Refining a nanobody against a bacterial 5-formyltetrahydrofolate cyclo-ligase

The target is a bacterial 5-formyltetrahydrofolate cyclo-ligase, an enzyme of folate metabolism, and the binder is a nanobody of 118 residues. All structures and outcomes described here come from computation, and none has been checked in the laboratory.

Target sequence: MSPSFKDNLTQNLPASEWSGRHTAKDALRTQVWATLKAQKAVRRDPFGHIPDFLGADLAAQRLAALPAWQQAQVIKCNPDSPQKPVRLQALQDGKTLYMAVPRLTRQQCFVELKAAALAAQGISLETAATLRNALIYGRPISFDEMEPINLVVVGCVAVNPDGGRTGKGAGFADLELGMMAQFGLVKPQTPIVTTVHSLQVIASDPLPMQPHDWPLDWIATPDAVIATQTRYARPQGLDWHSIQPEQYQKIPILRSLRPASDSAES

Starting nanobody: QVQLVESGGGLVQAGGSLRLSCAASGSISSSTRYGWYRQAPGKQRDFLAVISSFGFTDYADSVKGRFTISRDNAKNTAYLQMNSLKVEDTAVYYCAARNYYNPNTIYWGQGTQVTVSS

Predicted structure:
């Protein structure tokens, strides 16, 4: 029996076993999820997820109007539901789209989506922009086969106008970015952007940023675009000493990328 | 230059179960995507199920919950487990294969008859 697709994406490890867990980030995520639910700003219960916020298509339109988006030929975008309109826009604009998948992190890393290849298969762009169909119809691709990425879209639960961000707590986006930097696919100048609801933008500085956390350059909401002018330092690659055992368990490709000298010393 | 051979068809009583196999040979890779289709007399070929090279699946609404597609990459074989069969499931069942690098090319099997009796 195959596990349900949702069960495989959400990871079942208790948060208390994650030794890199940050209590202030957990509290902030809980507050943002509760606010979104109370204000009826989401299509479904947001707890534990990148929120499926109302107006995600409008946020994608604002993102697509940025010069950085218009100049980009290669986009990497997260698989979460609120970024479906972003994935759709990338395909409609004729860009090469990379999307990471959790099951691929155990074996392989990404799928590649191109409008021409999807048309050859008889698959509409709207269909292919969904997580399930991207995983079925996209071309499997590894880090060493990917083209350099011109713009990265990440999923967020909370952001601040200075470019701080947190995801849903497992750290996958930051690890993906670190790996992409290690392969030379993401450069220091490569824009890192997101789409969120306006209620996910935190006006205060309670959002902690650790050295391995990747900041945002642009935040698009249904109502506005924020140029963060971030002063947060961007990580240069993976810090192998900070990678936790739980992350190796959740992200198998990390084991294959791990420097060999660590295993030889034991 | 892919050949697909279906097996496991036959006569089965309504409510019963049947397992179809699709053995692939020739220029097969682990990047191959398999699908199952069926065609009743006088009707068009209908999509039933697809399984990606990664193991992700999708189903036609008419068979969701009753049919399960699977694959064994070591044997280059796809399977269709069919449960709670209905007379309406009577058809010739076809396996299809496609790779992601040449998406216009679909390889078809010869088909296997499934007959569901009341």
């Amino acid at each position: 029996m195959s596990p349900s697709f949702k069960d495989n994406l959400t990871q079942n490890l208790p948060a208390s076993e994650w030794s890199g867990r940050h209590t202030a980030k957990d509290a902030l995520r809980t507050q943002v999820w509760a606010t979104l639910k109370a204000q009826k700003a989401v299509r479904r219960d947001p707890f534990g997820h990148i929120p499926d916020f109302l107006g995600a298509d409008l946020a994608a339109q604002r993102l697509a109007a940025l010069p950085a988006w218009q100049q980009a030929q290669v986009i990497k975008c997260n698989p979460d539901s609120p970024q479906k309109p972003v994935r759709l826009q990338a395909l409609q604009d004729g860009k090469t789209l990379y999307m990471a998948v959790p099951r691929l992190t155990r074996q392989q890393c990404f799928v590649e989506l191109k409008a021409a290849a999807l048309a050859a298969q008889g698959i509409s762009l709207e269909t292919a922009a969904t997580l399930r169909n991207a995983l079925i119809y996209g071309r499997p691709i590894s880090f060493d086969e990917m083209e350099p990425i011109n713009l990265v879209v990440v999923g967020c639960v909370a952001v601040n106008p200075d470019g701080g961000r947190t995801g849903k707590g497992a750290g996958f986006a930051d690890l993906e970015l670190g790996m992409m930097a290690q392969f030379g696919l993401v450069k220091p100048q490569t824009p890192i952007v997101t789409t969120v609801h306006s209620l996910q933008v935190i006006a205060s500085d309670p959002l902690p940023m650790q050295p391995h956390d990747w900041p945002l350059d642009w935040i698009a909401t249904p109502d506005a675009v924020i140029a963060t002018q971030t002063r947060y330092a961007r990580p240069q690659g993976l810090d192998w000493h900070s990678i936790q055992p739980e992350q190796y368990q959740k992200i198998p490709i990390l084991r294959s990328l791990r420097p060999a000298s660590d295993s030889a010393e034991s | 230059q892919v050949q697909l051979v279906e097996s496991g068809g036959g006569l089965v009583q309504a409510g019963g179960s049947l397992r179809l196999s699709c053995a692939a040979s020739g220029s097969i890779s682990s990047s191959t995507r398999y699908g199952w289709y069926r065609q009743a007399p006088g009707k068009q070929r209908d999509f039933l199920a697809v399984i990606s090279s990664f193991g992700f699946t999708d189903y036609a609404d008419s068979v969701k919950g009753r049919f399960t597609i699977s694959r064994d990459n070591a044997k280059n074989t796809a399977y269709l487990q069919m449960n709670s069969l209905k007379v309406e499931d009577t058809a010739v069942y076809y396996c299809a294969a496609r790779n992601y690098y040449n998406p216009n090319t679909i390889y078809w099997g010869q088909g296997t008859q499934v007959t569901v009796s009341s």

Residues are numbered sequentially along each chain, not by an antibody scheme. The starting design engages the target with all three of its binding loops, the CDRs. In CDR1, Arg33 hydrogen-bonds to the target's Gln121 and lies against its helical residues Ile136 and Tyr137. In CDR2, Val50 and Ser52 also meet Ile136, while Phe56 rests on the target's Leu135 and Phe54 on its Val111 and Pro140. In CDR3, Tyr100 runs along the target's Tyr137, Gly138 and Arg139, Tyr101 adjoins that same arginine, and Pro103 sits against the target's Ala120. Each trial makes one or more substitutions in the baseline, the best design so far, and is compared with it.

Trial 1. Changing aspartate 58 to glutamate in CDR2 leaves predicted binding about the same. Asp58 only grazes the target's Arg132, Asn133 and Ile136, and Glu58 is just as loosely engaged with Arg132 and Ile136. The longer side chain keeps the negative charge but forms no salt bridge with the arginine. The starting design remains the baseline.

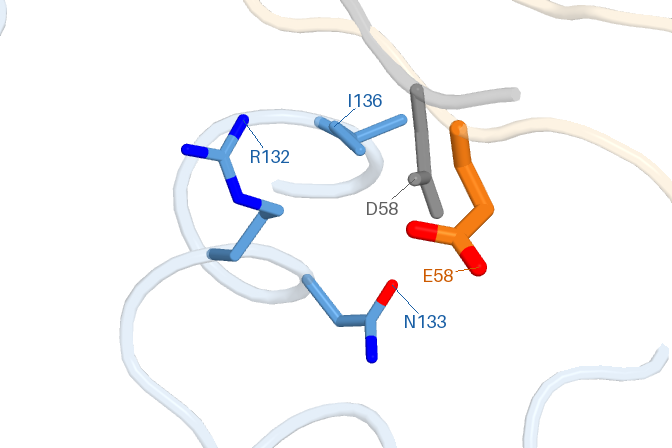
Aspartate 58 to glutamate beside the target's Arg132, Asn133 and Ile136, with the old side chain in gray, the new one in orange and target residues in blue. Only one of the repeated predictions is pictured each time, with dashes for its possible hydrogen bonds; the description keeps to bonds found in a majority of the models.

Trial 2. With aspartate 58 to arginine, the predicted effect is again neutral. In place of the aspartate's faint contacts, Arg58 makes a hydrogen bond to the target's Tyr137, while the binder's Pro103 loses its contact with Ala120. The gain and loss may offset each other. Since even a charge reversal is tolerated, the charge here seems to matter little, and Asp58 stays.

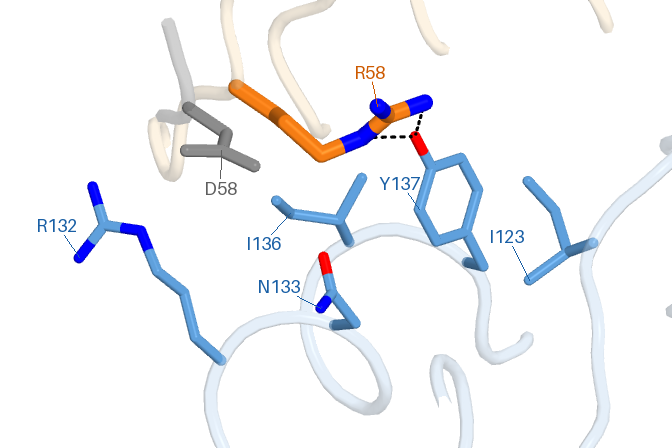
Aspartate 58 to arginine, shown with the target's Arg132, Asn133, Ile136 and Tyr137.

Trial 3. Serine 29 to glycine in CDR1 is combined with threonine 57 to serine in CDR2, and the modelled interface improves greatly. Position 29 has no lasting contact with the target in either form, and position 57 only brushes the target's Arg132 and Ile136 before and after. The differences appear in CDR3, where Tyr101 gains a hydrogen bond to the target's Glu145 and Tyr100 comes away from Tyr137. Smaller residues might let the loops settle differently, but the local contacts do not explain the gain, and neither substitution can be credited alone. Both enter the baseline.

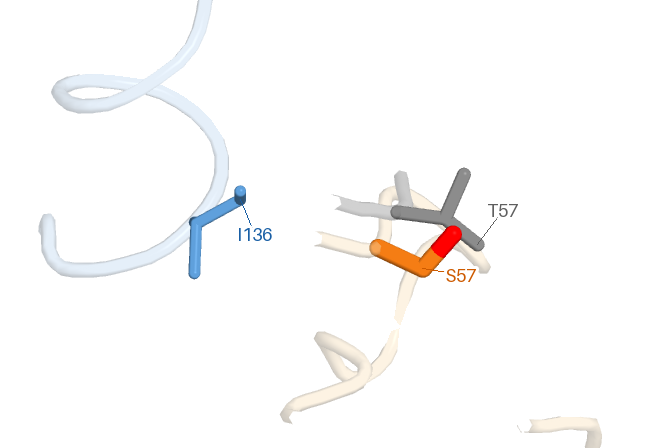
Threonine 57 to serine next to the target's Ile136.

Trial 4. Substituting arginine 98 to asparagine in CDR3 gives a design that is predicted to bind far worse. In the baseline, Arg98 lies against the target's Gln121. With Asn98, the model cannot place the nanobody reliably, so there are no new contacts to read. Asparagine is much shorter and uncharged, which suggests that the reach or charge of arginine helps hold CDR3 against the target. Arg98 is retained.

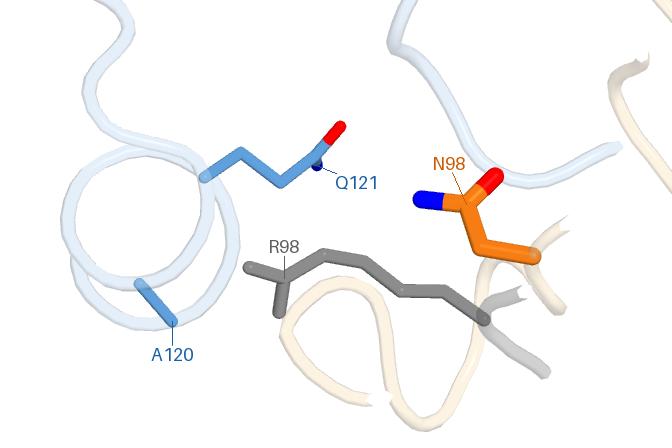
Arginine 98 to asparagine near the target's Ala120 and Gln121.

Trial 5. Serine 31 to tyrosine in CDR1, together with phenylalanine 54 to tyrosine in CDR2, is inferior by the score. Ser31 has no stable partner, whereas Tyr31 reaches the target's Pro140. Tyr54 keeps the phenylalanine's contacts with the target's Val111 and Pro140, adds Val101 and hydrogen-bonds to the backbone of Phe110. The binder's Phe56 also picks up Val101. These added contacts do not account for the decline. Crowding around Pro140 or the cost of burying a hydroxyl could contribute, but the two tyrosines cannot be judged separately. Neither is kept.

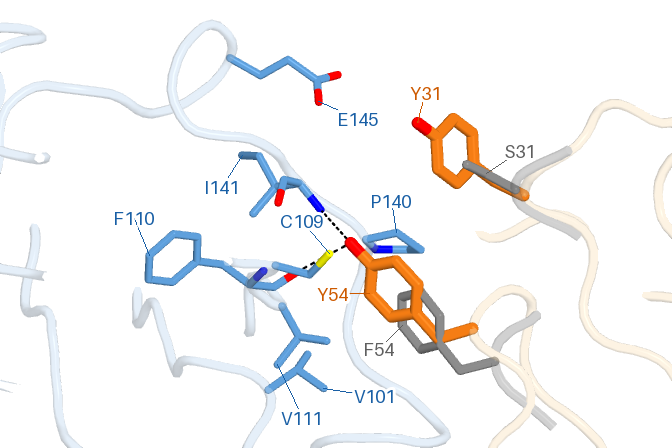
Phenylalanine 54 to tyrosine and serine 31 to tyrosine, with target residues including Val101, Phe110, Val111 and Pro140.

Trial 6. Pairing serine 57 to tryptophan in CDR2 with asparagine 104 to valine in CDR3 makes no real difference to predicted binding. Where Ser57 skims the target's Arg132 and Ile136, the large Trp57 ring meets Pro3 and Phe5 near the target's N-terminus. Val104 turns a marginal contact with the target's Ala120 into a close one. The binder's Phe54 also gains Gln108, and its Phe56 gains Leu9. Chain ends are often mobile, so contacts there may be worth less than they appear. The baseline is unchanged.

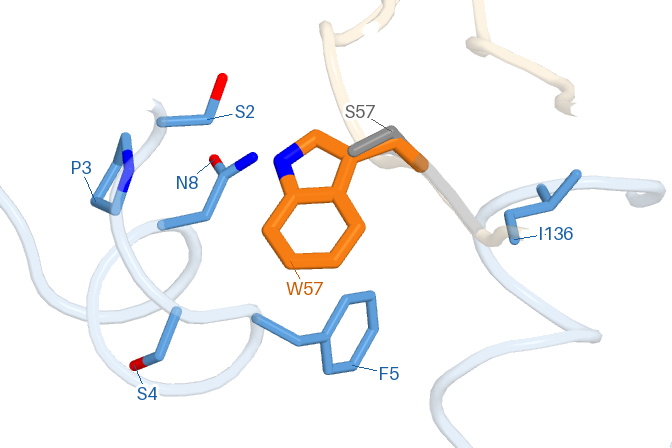
Serine 57 to tryptophan, with the earlier binder superposed on the new pose, near the target's Pro3, Phe5 and Ile136.

Trial 7. For phenylalanine 54 to leucine, the predicted effect is strongly positive. Phe54 lies against the target's Val111 and Pro140. Leu54 keeps Pro140, gives up Val111 and settles against the target's Arg106, to which its backbone forms a hydrogen bond. The neighboring Phe56 now reaches the target's Val101 and Arg106 as well. A smaller, branched side chain that is still hydrophobic probably lets this part of CDR2 fit more closely against the target's loops. As the only substitution, Leu54 accounts for the gain, and it joins the baseline.

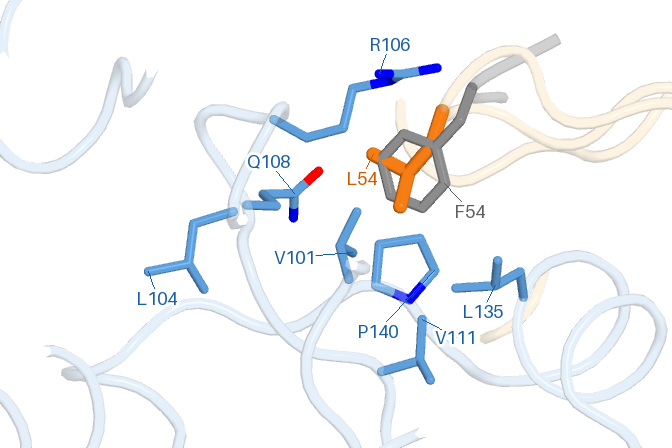
Phenylalanine 54 to leucine among the target's Val101, Arg106, Val111 and Pro140.

Trial 8. A variant with serine 31 to alanine and phenylalanine 56 to tyrosine is less likely to bind, by the model. Position 31 stays out of lasting contact with the target. Phe56 sits among the target's Val101, Arg106 and Leu135, and Tyr56 holds the latter two but loses Val101. A polar hydroxyl may suit this largely nonpolar spot poorly, although an indirect effect of Ala31 cannot be excluded. Both substitutions are dropped.

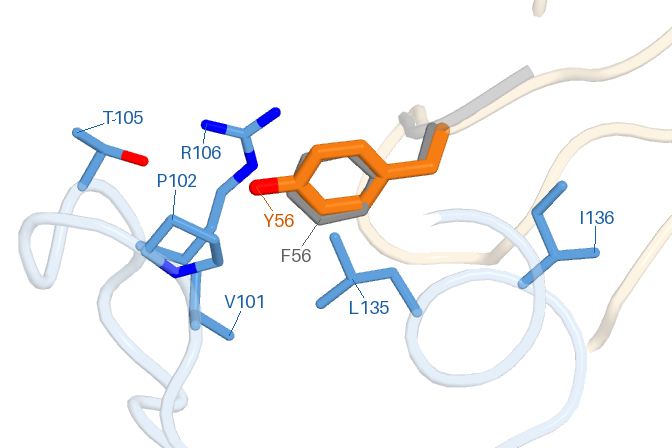
Phenylalanine 56 to tyrosine beside the target's Val101, Arg106 and Leu135.

Trial 9. Serine 53 to glycine in CDR2 comes out level with the baseline in predicted binding. The slight contact between Ser53 and the target's Pro140 disappears, and Ser30 in CDR1 gains a hydrogen bond to the target's Gln108. The side chain at position 53 appears to contribute little, and the baseline keeps its serine.

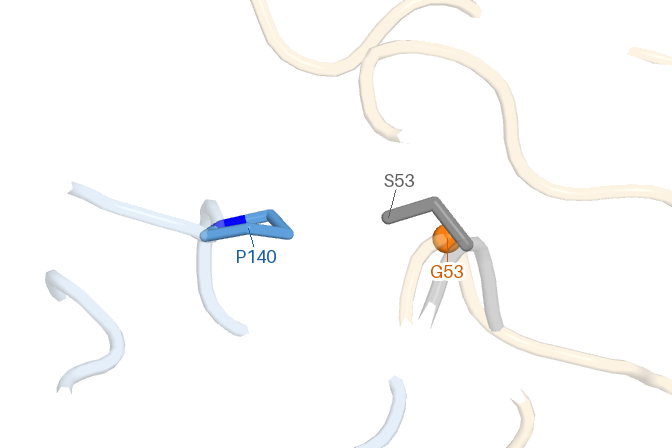
Serine 53 to glycine near the target's Pro140.

Trial 10. When phenylalanine 56 to tyrosine is combined with tyrosine 100 to leucine, the modelled interface deteriorates. Tyr56 keeps only the target's Leu135, losing Val101 and Arg106. Tyr100 hydrogen-bonds to the backbone of the target's Ile136 and covers the loop of Gly138, Arg139 and Pro140, whereas Leu100 retains only Arg139. Elsewhere, the binder's Asp58 leaves Arg132 and its Pro103 leaves Gln121, though Arg98 gains a hydrogen bond to the target's Ala120 backbone. Both substituted positions lose contacts, so either could be responsible, and neither change is carried forward.

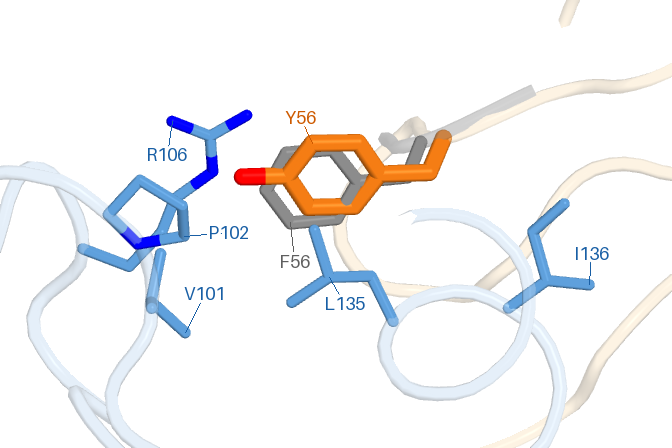
Phenylalanine 56 to tyrosine, shown with the target's Val101, Arg106, Leu135 and Ile136.

Trial 11. Leucine 54 to alanine with phenylalanine 56 to histidine has a strongly negative predicted effect. In the baseline, these two CDR2 residues together cover the target's Val101, Arg106, Leu135 and Pro140. The variant has no dependable modelled position on the target. Alanine removes most of one hydrophobic side chain and histidine makes the other smaller and more polar, so the pair plausibly strips away too much nonpolar surface. Leu54 and Phe56 remain.

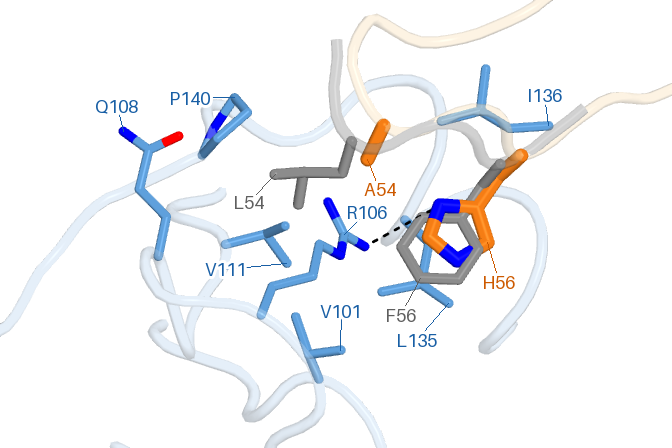
Leucine 54 to alanine and phenylalanine 56 to histidine, with the target's Val101, Arg106, Leu135 and Pro140.

Trial 12. Serine 31 to asparagine together with valine 50 to aspartate leaves the nanobody much less likely to bind, by the model. Ser31 has no regular target partner, while Val50 in CDR2 rests against the target's Ile136. The model finds no convincing arrangement for the new complex. Placing a charge against an isoleucine is costly, making Asp50 the likelier cause, although the trial does not isolate it. The baseline stands.

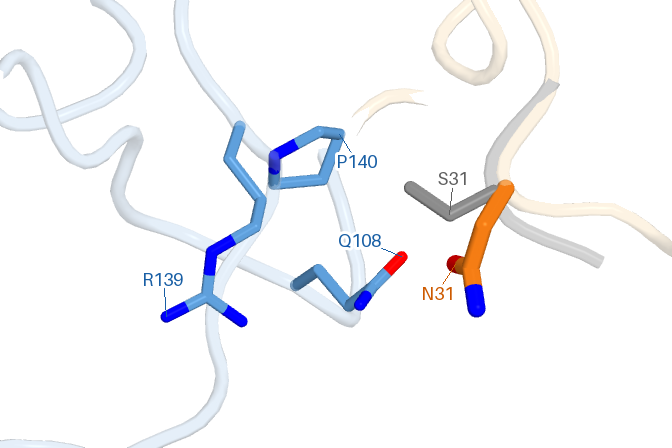
Serine 31 to asparagine, with the variant superposed on the earlier design's pose, near the target's Gln108, Arg139 and Pro140.

Trial 13. With tyrosine 100 to phenylalanine, the design is far inferior by the score. The substitution removes only a hydroxyl. Phe100 still lies against the target's Arg139 and Pro140, but the hydrogen bond to the Ile136 backbone and the contact with Gly138 are gone. The binder's Phe56 also loses Arg106, and its Pro103 loses Ala117 and Gln121. The hydroxyl seems to anchor the ring and help position the wider interface, consistent with the decline in the variant carrying Leu100, which also lacks it. Tyr100 is kept.

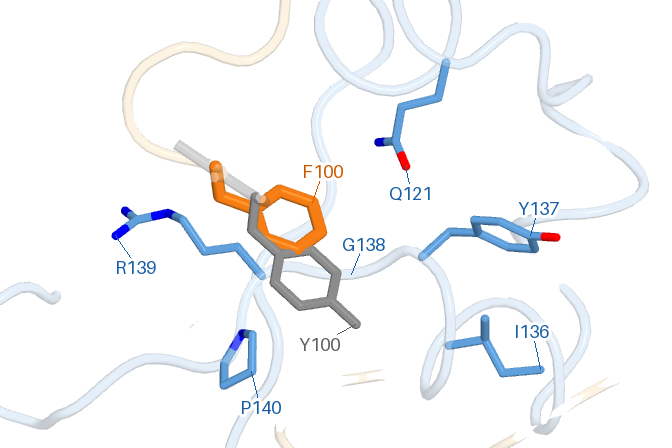
Tyrosine 100 to phenylalanine along the target's Ile136, Tyr137, Gly138, Arg139 and Pro140.

Trial 14. The design with arginine 33 to isoleucine in CDR1 and serine 52 to glycine in CDR2 is predicted to bind better. Ile33 gives up the arginine's hydrogen bond to the target's Gln121 but stays against Ile136 and Tyr137, and Gly52 makes only light contact with Ile136, which the serine met closely. The binder's Val50 now reaches Tyr137, and Arg98 hydrogen-bonds to the target's Ala120 backbone, while Pro103 loses Gln121. A compact hydrophobic residue may suit this nonpolar patch better than a charged one, with glycine making room, but their contributions cannot be separated. Both are adopted.

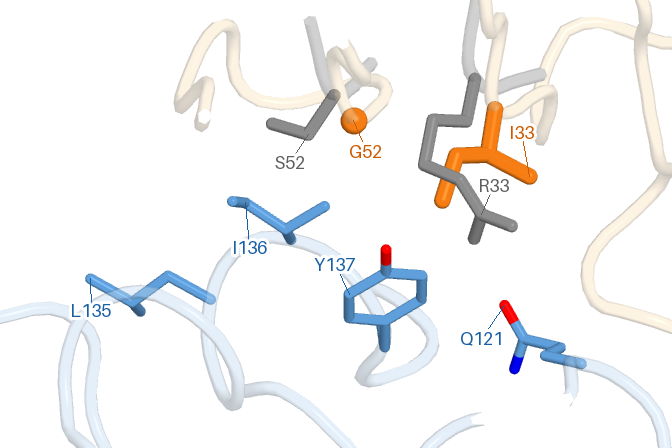
Arginine 33 to isoleucine and serine 52 to glycine beside the target's Gln121, Leu135, Ile136 and Tyr137.

The design from trial 14 is the best overall. It carries Gly29, Ile33, Gly52, Leu54 and Ser57, has a confidently modelled interface, and is predicted to bind far better than the starting nanobody.

Final nanobody: QVQLVESGGGLVQAGGSLRLSCAASGSIGSSTIYGWYRQAPGKQRDFLAVIGSLGFSDYADSVKGRFTISRDNAKNTAYLQMNSLKVEDTAVYYCAARNYYNPNTIYWGQGTQVTVSS

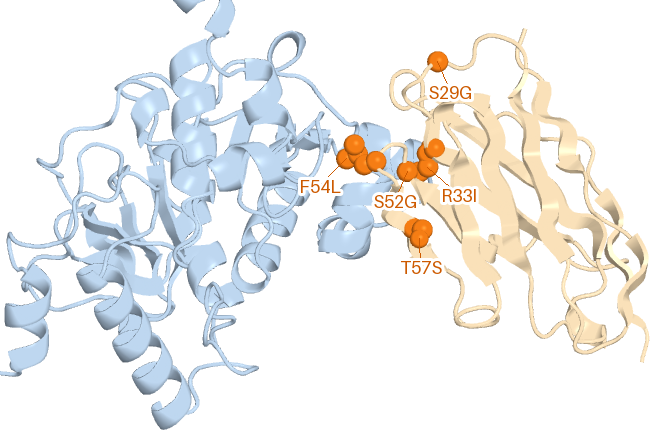
The whole final complex, with the target in pale blue, the binder in pale orange and the side chains that differ from the start as orange spheres.

Against this target, the predictions favor hydrophobic side chains over the helical patch of Ile136 and Tyr137, supplied by the binder's Ile33 and Val50. They favor leucine over an aromatic ring at position 54, against the target's Arg106 and Pro140, and phenylalanine at 56, against its Val101, Arg106 and Leu135. In CDR3, they call for tyrosine at 100, hydrogen-bonded to the target's Ile136 backbone, and the long Arg98, which reaches Ala120 and Gln121. Tyr101, bonded to the target's Arg139 and Glu145, and Pro103, against its Ala117 and Ala120, complete the interface, though neither is varied here. Positions 53 and 58 tolerate the changes tried.

The predictions argue most clearly against removing the Tyr100 hydroxyl or replacing Arg98 with a short, neutral residue. With less certainty, since these changes come in pairs, they also disfavor a charge at 50, a more polar ring at 56, and tyrosine or alanine at 54. Extra bulk and extra contacts do not by themselves improve predicted binding.